The starting design is a nanobody that sits with its CDR2 and CDR3 loops against N-acetylmuramoyl-L-alanine amidase from Ornithobacterium rhinotracheale. All structures and outcomes here are computed predictions, not laboratory measurements.

Target sequence: MKKVLNVLGIALLLLGMSFSQYDKKIVVIDAGHGGNDHGVVVDSNAEKAISLAIAKKVQNLFKDSEVEIVLLRDEDKFVPLTDRVAKIQKLNPDYVISLHMDSAKDTNRNGSTIYTSKKGKKHEASQALAQKFKNTDYFKDAQLGNANFILLRQVDCPSVIVELGFLTNEADRANLSSENGQAAIAEAIASVIKS

Starting nanobody: QVQLVESGGGLVQTGGSLRLSCAASGRTFSIKAMGWFRQAPGKEREFVSSIKLDIEATFYANSVKGRFTISRDNAKNTVYLQMNSLKAEDTAVYYCAATRGTPGRPWKASDVDYWGQGTQVTVSS

Backbone model:
């Protein structure tokens, strides 16, 4: 913004500390998979579709706020991992949340896992971000883990992968595939972003 | 189907190192995670380590954490177990394991879809 010296001179002094560079918080949501990469599929429930639905719900919760939510994809398309990293690096966001889902042969396995990378450029901040998830009622029982995924290693900002639950578990699948379940997950993610 | 072939076992002194390899062949596109179990004489097969192939998430049994490292070769359907600071208690048959699931947890034997034939690791003092 160019200087507006006459009309807003006093207003600029009062707001100067918050205006010197527009300091809008930018959070990237990475909906995993997409296009020909379906992710985990159980019955008619695909990881690629559920991750996108949740990502869009998070974005919609912030549409009129000072936080900008940027989706790496906003439709069912394939985005290569190198392109995801490049988009994140160009944007230089405050952090990245990548959404995924688990599966197991033992269908009783359930619950969420949050990954950071010990090889990540912002490892401590990424761990702090993961802890913010565990401070919510929804993710309080999530397991913490380490992953060496290229996205987590190569971005210059804090980053986490959130495994939202096991699509192979009946209860988790019902929650992940329902409108109310997806809305609840989106609200939990939003509470992390607001905190 | 999927075949898993271990190599790298053998005899090693306490404090030494050994590197196990497991190569997967066949219909490997369905394999989402690979790992290792071990079985000492008279004991049940126990989880050692695993890696999710998509995000390279790694898990370790408490008894090997800090001493063993699991890794993969992206160009080959191969995983490795680097075993350092070996102890007599590490003596066992080591089995490669693979699953079509992506459990974000240490594995149970019930998670495994495919087993290797096993390779003997003997740690002598």
């Amino acid at each position: 913004m160019k200087k507006v010296l006459n009309v807003l001179g006093i207003a600029l002094l009062l707001l100067g500390m918050s205006f010197s560079q527009y300091d809008k918080k930018i959070v990237v949501i990475d909906a995993g998979h997409g296009g020909n990469d379906h992710g985990v599929v159980v019955d008619s429930n695909a990881e690629k579709a559920i991750s996108l639905a949740i990502a869009k719900k998070v974005q919609n919760l912030f549409k009129d706020s000072e936080v900008e939510i940027v989706l790496l994809r906003d439709e069912d398309k394939f985005v290569p991992l190198t392109d995801r990293v490049a988009k994140i690096q160009k944007l230089n966001p405050d952090y990245v949340i990548s959404l995924h889902m688990d599966s197991a042969k033992d269908t009783n396995r359930n619950g969420s896992t949050i990954y950071t990378s010990k090889k990540g450029k912002k490892h401590e901040a990424s761990q702090a971000l993961a802890q913010k998830f565990k401070n919510t009622d929804y993710f309080k029982d999530a397991q913490l883990g380490n992953a060496n995924f290229i996205l987590l290693r190569q971005v210059d900002c804090p980053s986490v992968i959130v495994e939202l639950g096991f699509l192979t578990n009946e209860a988790d699948r019902a929650n992940l595939s329902s409108e109310n379940g997806q809305a609840a997950i989106a609200e939990a993610i939003a509470s992390v972003i607001k905190s | 189907q999927v075949q898993l072939v271990e190599s790298g076992g053998g005899l090693v002194q306490t404090g030494g190192s050994l590197r196990l390899s497991c190569a997967a062949s066949g219909r490997t596109f369905s394999i989402k995670a690979m790992g290792w179990f071990r079985q000492a004489p008279g004991k049940e097969r126990e989880f050692v380590s695993s890696i999710k192939l998509d995000i390279e998430a790694t898990f370790y049994a408490n008894s090997v954490k800090g001493r063993f490292t699991i890794s993969r070769d992206n160009a080959k359907n191969t995983v490795y177990l680097q075993m350092n600071s070996l102890k007599a208690e590490d003596t066992a048959v080591y089995y490669c394991a693979a699953t079509r699931g992506t459990p974000g947890r240490p594995w149970k034997a019930s998670d495994v879809d495919y087993w290797g034939q096993g390779t003997q690791v003997t740690v002598s003092s």

Numbering runs sequentially along each chain, not by an antibody scheme. In CDR2, Lys52 forms salt bridges with target Asp102 and Glu163, while residues 55 to 58 pair backbone to backbone with the target. In CDR3, Asp111 and Asp113 form salt bridges with target Arg109 and Lys105, respectively. Every substitution is in the binder.

What does p.Pro103Glu do in CDR3, where the proline only grazes target Asp102, Ser103, Ala104, Arg109 and Phe166?

The variant ranks level with the start, which remains the running best. Glutamate packs against target Ala104 and Phe166 and forms a salt bridge with Arg109, but backbone hydrogen bonds lost at binder Pro106 and Val112 may offset this.

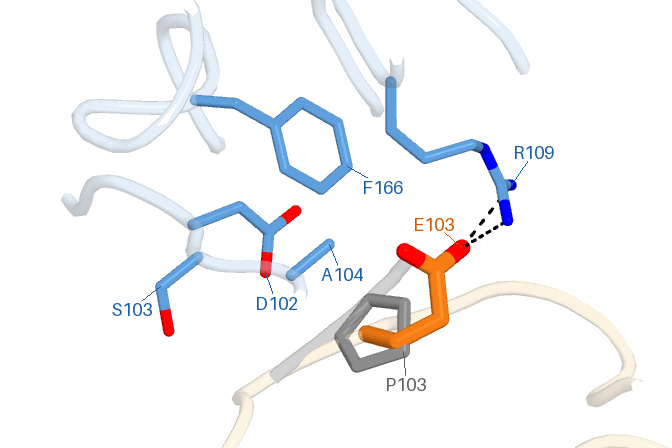
The p.Pro103Glu substitution, with the old side chain gray, the new one orange, and target residues including Arg109 and Phe166 blue. These views use one predicted model apiece and draw its polar contacts as dashes; the text follows the consensus of the predictions, so the two can differ.

How about p.Gly101Tyr, at a CDR3 glycine that scarcely reaches target Ser103 and Ala104?

The predicted effect is positive, and Tyr101 is carried forward. It lies against target Ser103, Ala104, Lys105 and Thr168, probably covering surface that glycine leaves bare.

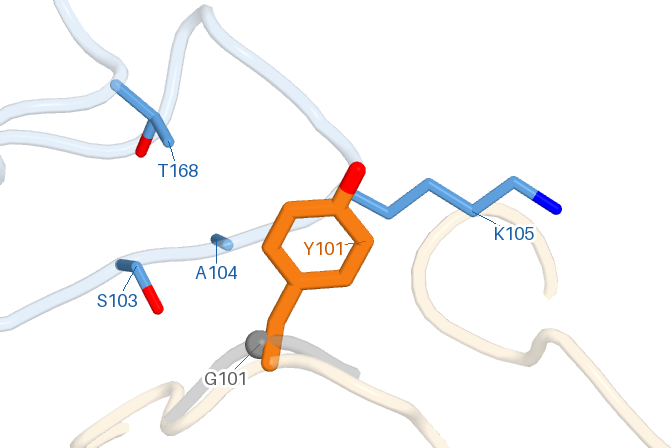
The p.Gly101Tyr substitution beside target Ser103, Ala104, Lys105 and Thr168.

Binder Glu56 rests against target Asn148 and shares a backbone hydrogen bond with it. What follows from p.Glu56Pro?

Predicted affinity decreases sharply, so Glu56 stays. The bond disappears, as does the one between binder Ile55 and target Phe149. Proline has no amide hydrogen and restricts the backbone, which likely disrupts the pairing.

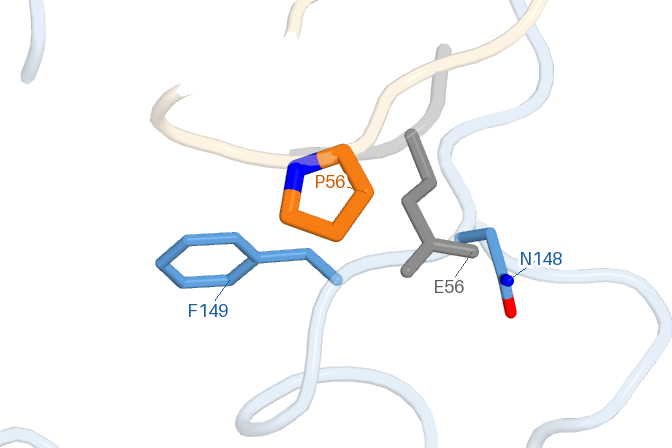
Target Asn148 and Phe149 next to p.Glu56Pro.

Does p.Trp107Asn matter, given that this CDR3 tryptophan only brushes target Arg109?

The variant ranks worse and is dropped. Asparagine makes equally little contact, but binder Arg105 loses its hold on target Asn110, Thr113 and Phe166. The tryptophan may support the loop's shape, though its own target contacts do not explain the result.

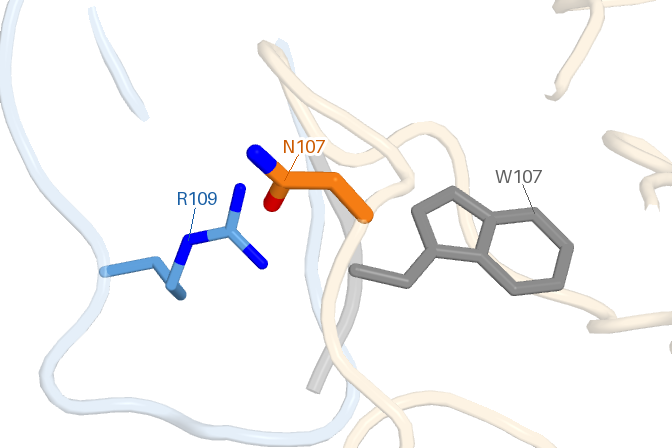
The p.Trp107Asn substitution near target Arg109.

With Tyr101 in the binder, how does p.Pro103Glu fare, the proline still skimming target Asp102, Ser103, Ala104 and Phe166?

This time it outperforms the running best in silico and is kept. Besides packing and forming the salt bridge to target Arg109, Glu103 now makes backbone hydrogen bonds to target Asp102 and Ser103. These may explain the difference, despite the nearby negative charge of Asp102.

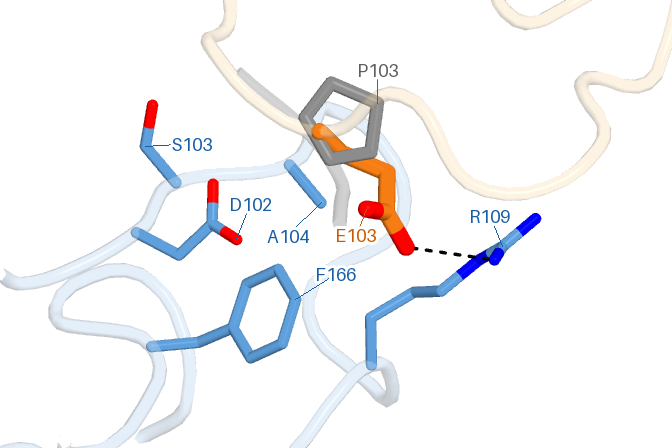
The p.Pro103Glu substitution among target Asp102, Ser103, Ala104, Arg109 and Phe166.

What if p.Glu103Lys reverses the charge that pairs with target Arg109?

The predicted effect is strongly negative, and Glu103 remains. Lysine loses the glutamate's bonds and packing and places a positive charge beside the target arginine, which probably repels it.

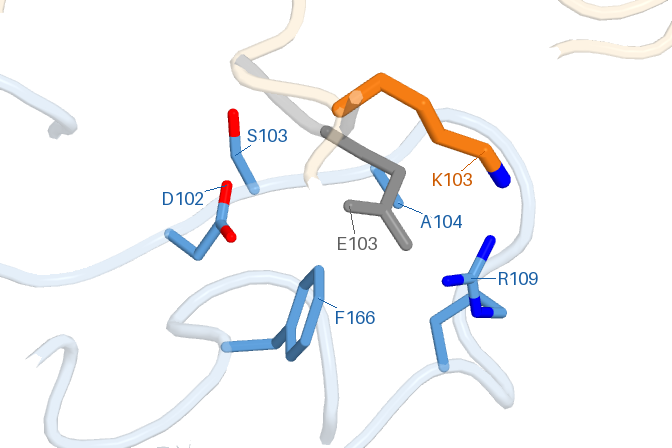
The p.Glu103Lys substitution with target Asp102, Arg109 and Phe166.

In CDR2, Ala57 nestles against target Tyr115 and Ala147. How does p.Ala57Ile compare?

It ranks far worse and is discarded. Isoleucine touches the same residues, but binder Ile55 loses its contact with target Tyr115 and its backbone bond to Phe149. The extra bulk seems to push the loop out of place.

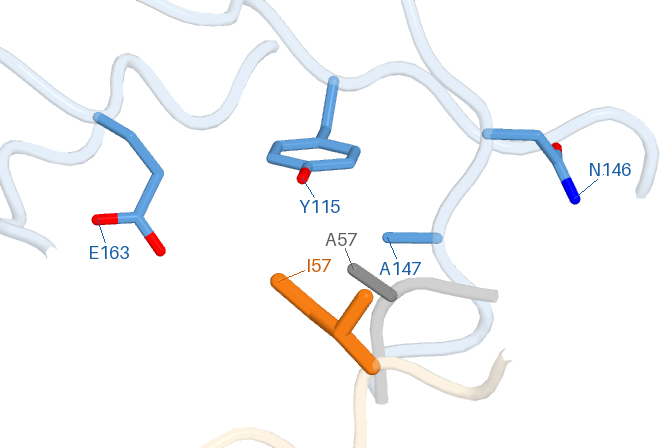
Target Tyr115, Asn146, Ala147 and Glu163 around p.Ala57Ile.

What comes of p.Glu56Thr, at the glutamate that leans on target Asn148 and bonds to its backbone?

Predicted affinity is essentially unchanged, and the running best keeps Glu56. Threonine preserves both interactions. Taken with the proline variant, this suggests that the backbone matters more here than the charge.

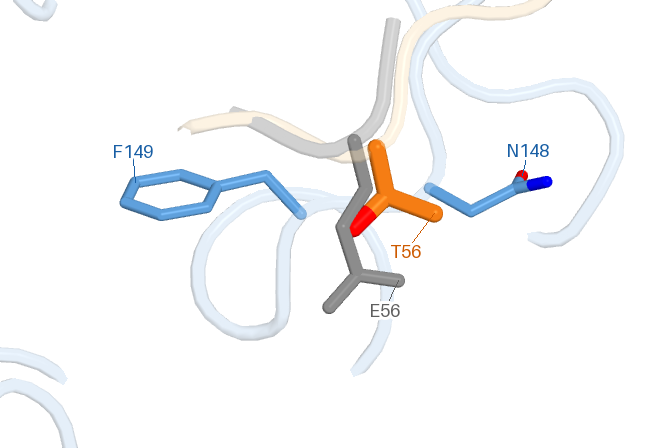
The p.Glu56Thr substitution beside target Asn148 and Phe149.

Binder Thr102 hydrogen-bonds to target Asp102 and Ser103, engaging the serine through both side chain and backbone. What does p.Thr102Pro do?

The variant underperforms badly in silico and is set aside. Proline merely rests against target Ser103. With neither a hydroxyl nor an amide hydrogen, it presumably cannot sustain the network.

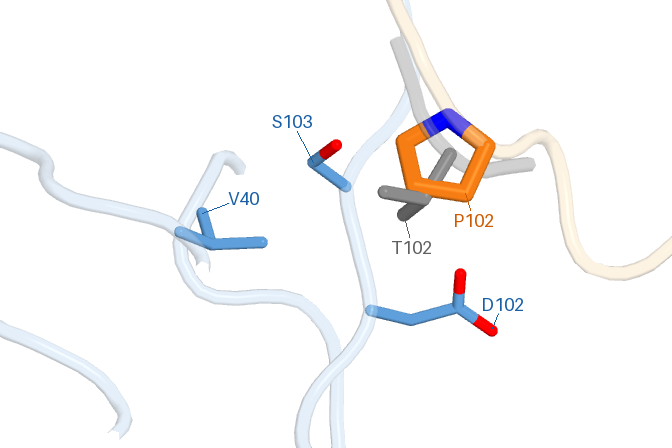
The p.Thr102Pro substitution with target Val40, Asp102 and Ser103.

What about p.Ile55Leu, where the CDR2 isoleucine sits among target His100, Tyr115, Phe149, Ile161 and Glu163?

The two rank about equally, so Ile55 stays. Leucine retains contact with target His100, Phe149 and Ile161, along with the backbone bond to Phe149. A similarly sized hydrophobic side chain apparently serves as well.

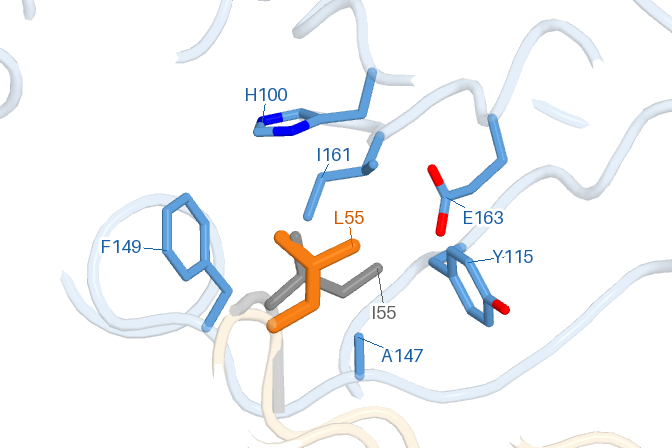
Target His100, Tyr115, Phe149 and Ile161 surrounding p.Ile55Leu.

How does p.Glu103Arg play out, replacing the glutamate that meets target Ala104, Arg109 and Phe166?

Predicted affinity decreases steeply, and Glu103 is retained. Arginine keeps the backbone bond to target Ser103 but loses the packing and salt bridge. As with lysine, repulsion from target Arg109 is the likely cause.

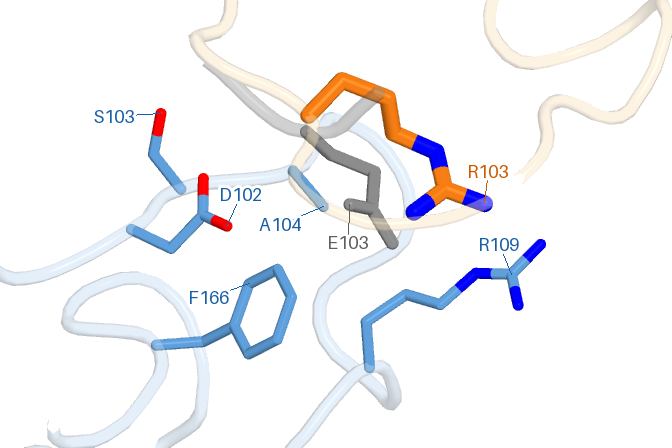
The p.Glu103Arg substitution near target Ser103, Arg109 and Phe166.

What happens with p.Thr102Ile, at the threonine bonded to target Asp102 and Ser103?

This variant ranks far worse, leaving Thr102 in place. Backbone bonds to target Ser103 survive, but the side-chain bonds vanish and binder Glu103 loses some contacts. Since isoleucine is branched like threonine, the missing hydroxyl looks responsible.

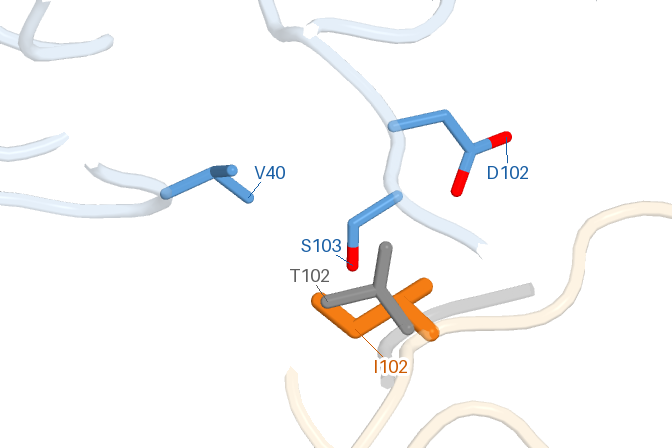
Target Val40, Asp102 and Ser103 beside p.Thr102Ile.

In CDR2, Asp54 lies close to another acid, target Glu163. What is the effect of p.Asp54Tyr?

Predicted affinity increases, making this the running best. Tyrosine packs against target His33, Leu81, His100 and Phe149. Both the new packing and relief from charge repulsion could contribute.

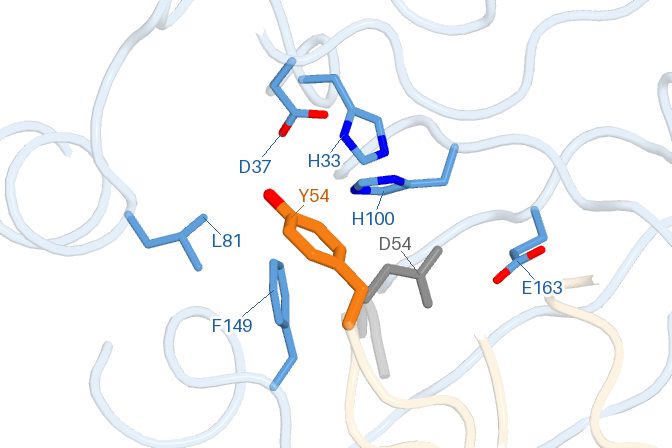
The p.Asp54Tyr substitution among target His33, Leu81, His100, Phe149 and Glu163.

And p.Tyr54Ile, which exchanges the ring touching target His33, Leu81, His100 and Phe149 for an aliphatic side chain?

It underperforms in silico, so Tyr54 is kept. Isoleucine makes only glancing contact with target Phe149. Because it too is uncharged, tyrosine's advantage probably involves the reach of its ring.

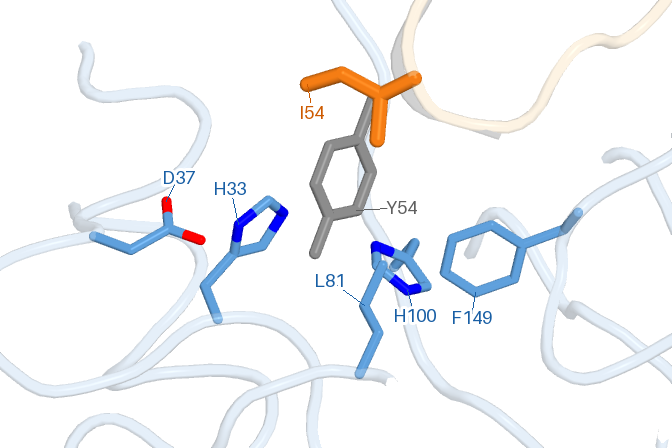
The p.Tyr54Ile substitution with target His33, Leu81, His100 and Phe149.

Binder Ile55 now lies against target Tyr115, Phe149 and Ile161. Where does p.Ile55Arg lead?

The predicted effect is large and negative, and the substitution is rejected. Arginine gains salt bridges to target Glu47 and Glu163 and hydrogen bonds to His100 and Met101, so the contacts alone do not explain this. Burying a long, charged side chain may cost more than those bonds repay.

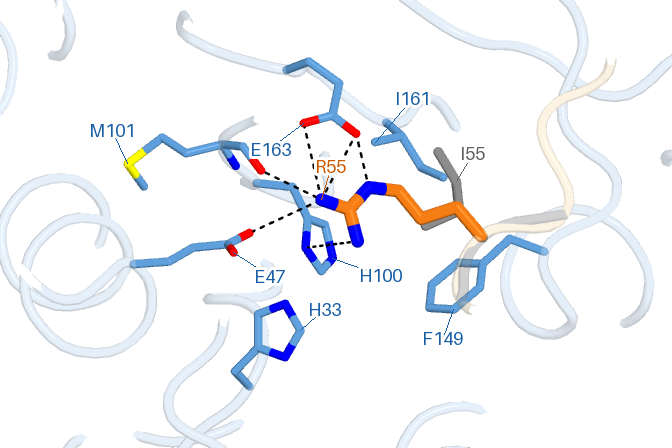
Target Glu47, His100, Met101 and Glu163 around p.Ile55Arg.

What changes with p.Pro106Val, where the CDR3 backbone hydrogen-bonds to target Arg109?

The ranking hardly moves, and Pro106 stays. Valine makes the same bond while neighbouring contacts shuffle, suggesting that the proline ring is dispensable.

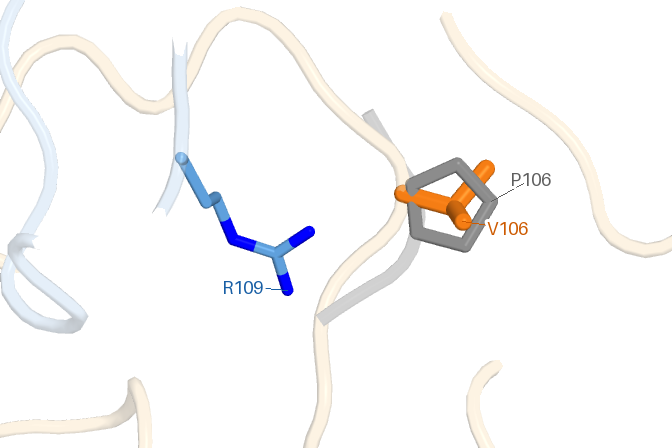
The p.Pro106Val substitution next to target Arg109.

How does p.Glu103Asn fare, putting a neutral amide in place of the acid paired with target Arg109?

The predicted effect is neutral, and the running best keeps Glu103. Asparagine lacks the salt bridge but retains the backbone bonds to target Asp102 and Ser103, and it avoids placing a negative charge near Asp102. The salt bridge therefore seems optional.

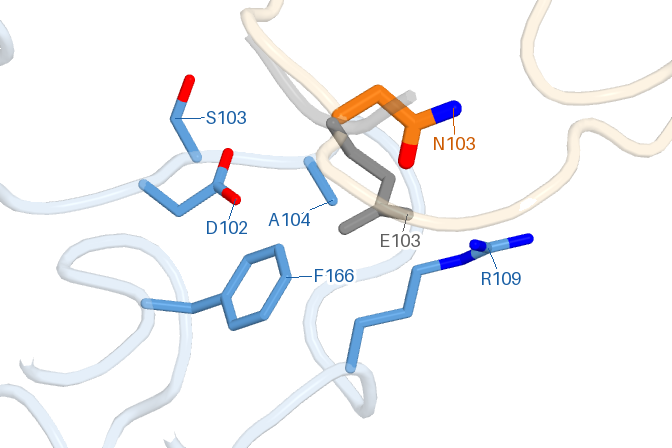
The p.Glu103Asn substitution with target Asp102, Ser103 and Arg109.

The best design overall combines p.Asp54Tyr, p.Gly101Tyr and p.Pro103Glu. It ranks far better than the start, and its interface is predicted with confidence.

Final sequence: QVQLVESGGGLVQTGGSLRLSCAASGRTFSIKAMGWFRQAPGKEREFVSSIKLYIEATFYANSVKGRFTISRDNAKNTVYLQMNSLKAEDTAVYYCAATRYTEGRPWKASDVDYWGQGTQVTVSS

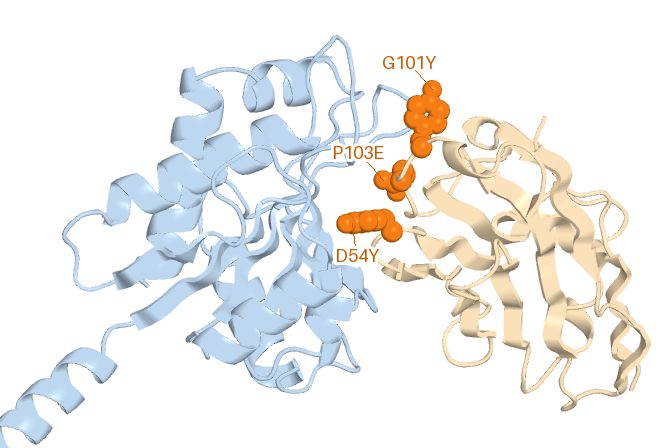
The final complex, with the target pale blue, the binder pale orange, and the changed side chains Tyr54, Tyr101 and Glu103 as orange spheres.

What, then, does this target want from a binder?

In CDR2, the predictions favor tyrosine at 54 to reach target His33, Leu81, His100 and Phe149, isoleucine or leucine at 55, a backbone at 56 that can pair with target Asn148, and a small residue at 57. The salt bridges of binder Lys52 persist, though no variant tests them.

In CDR3, they favor tyrosine at 101, threonine at 102 with its hydroxyl bonded to target Asp102 and Ser103, glutamate or asparagine at 103, and tryptophan retained at 107. They weigh against proline at binder position 56, proline or isoleucine at 102, arginine at 55, added bulk at 57, and a positive charge at 103 facing target Arg109.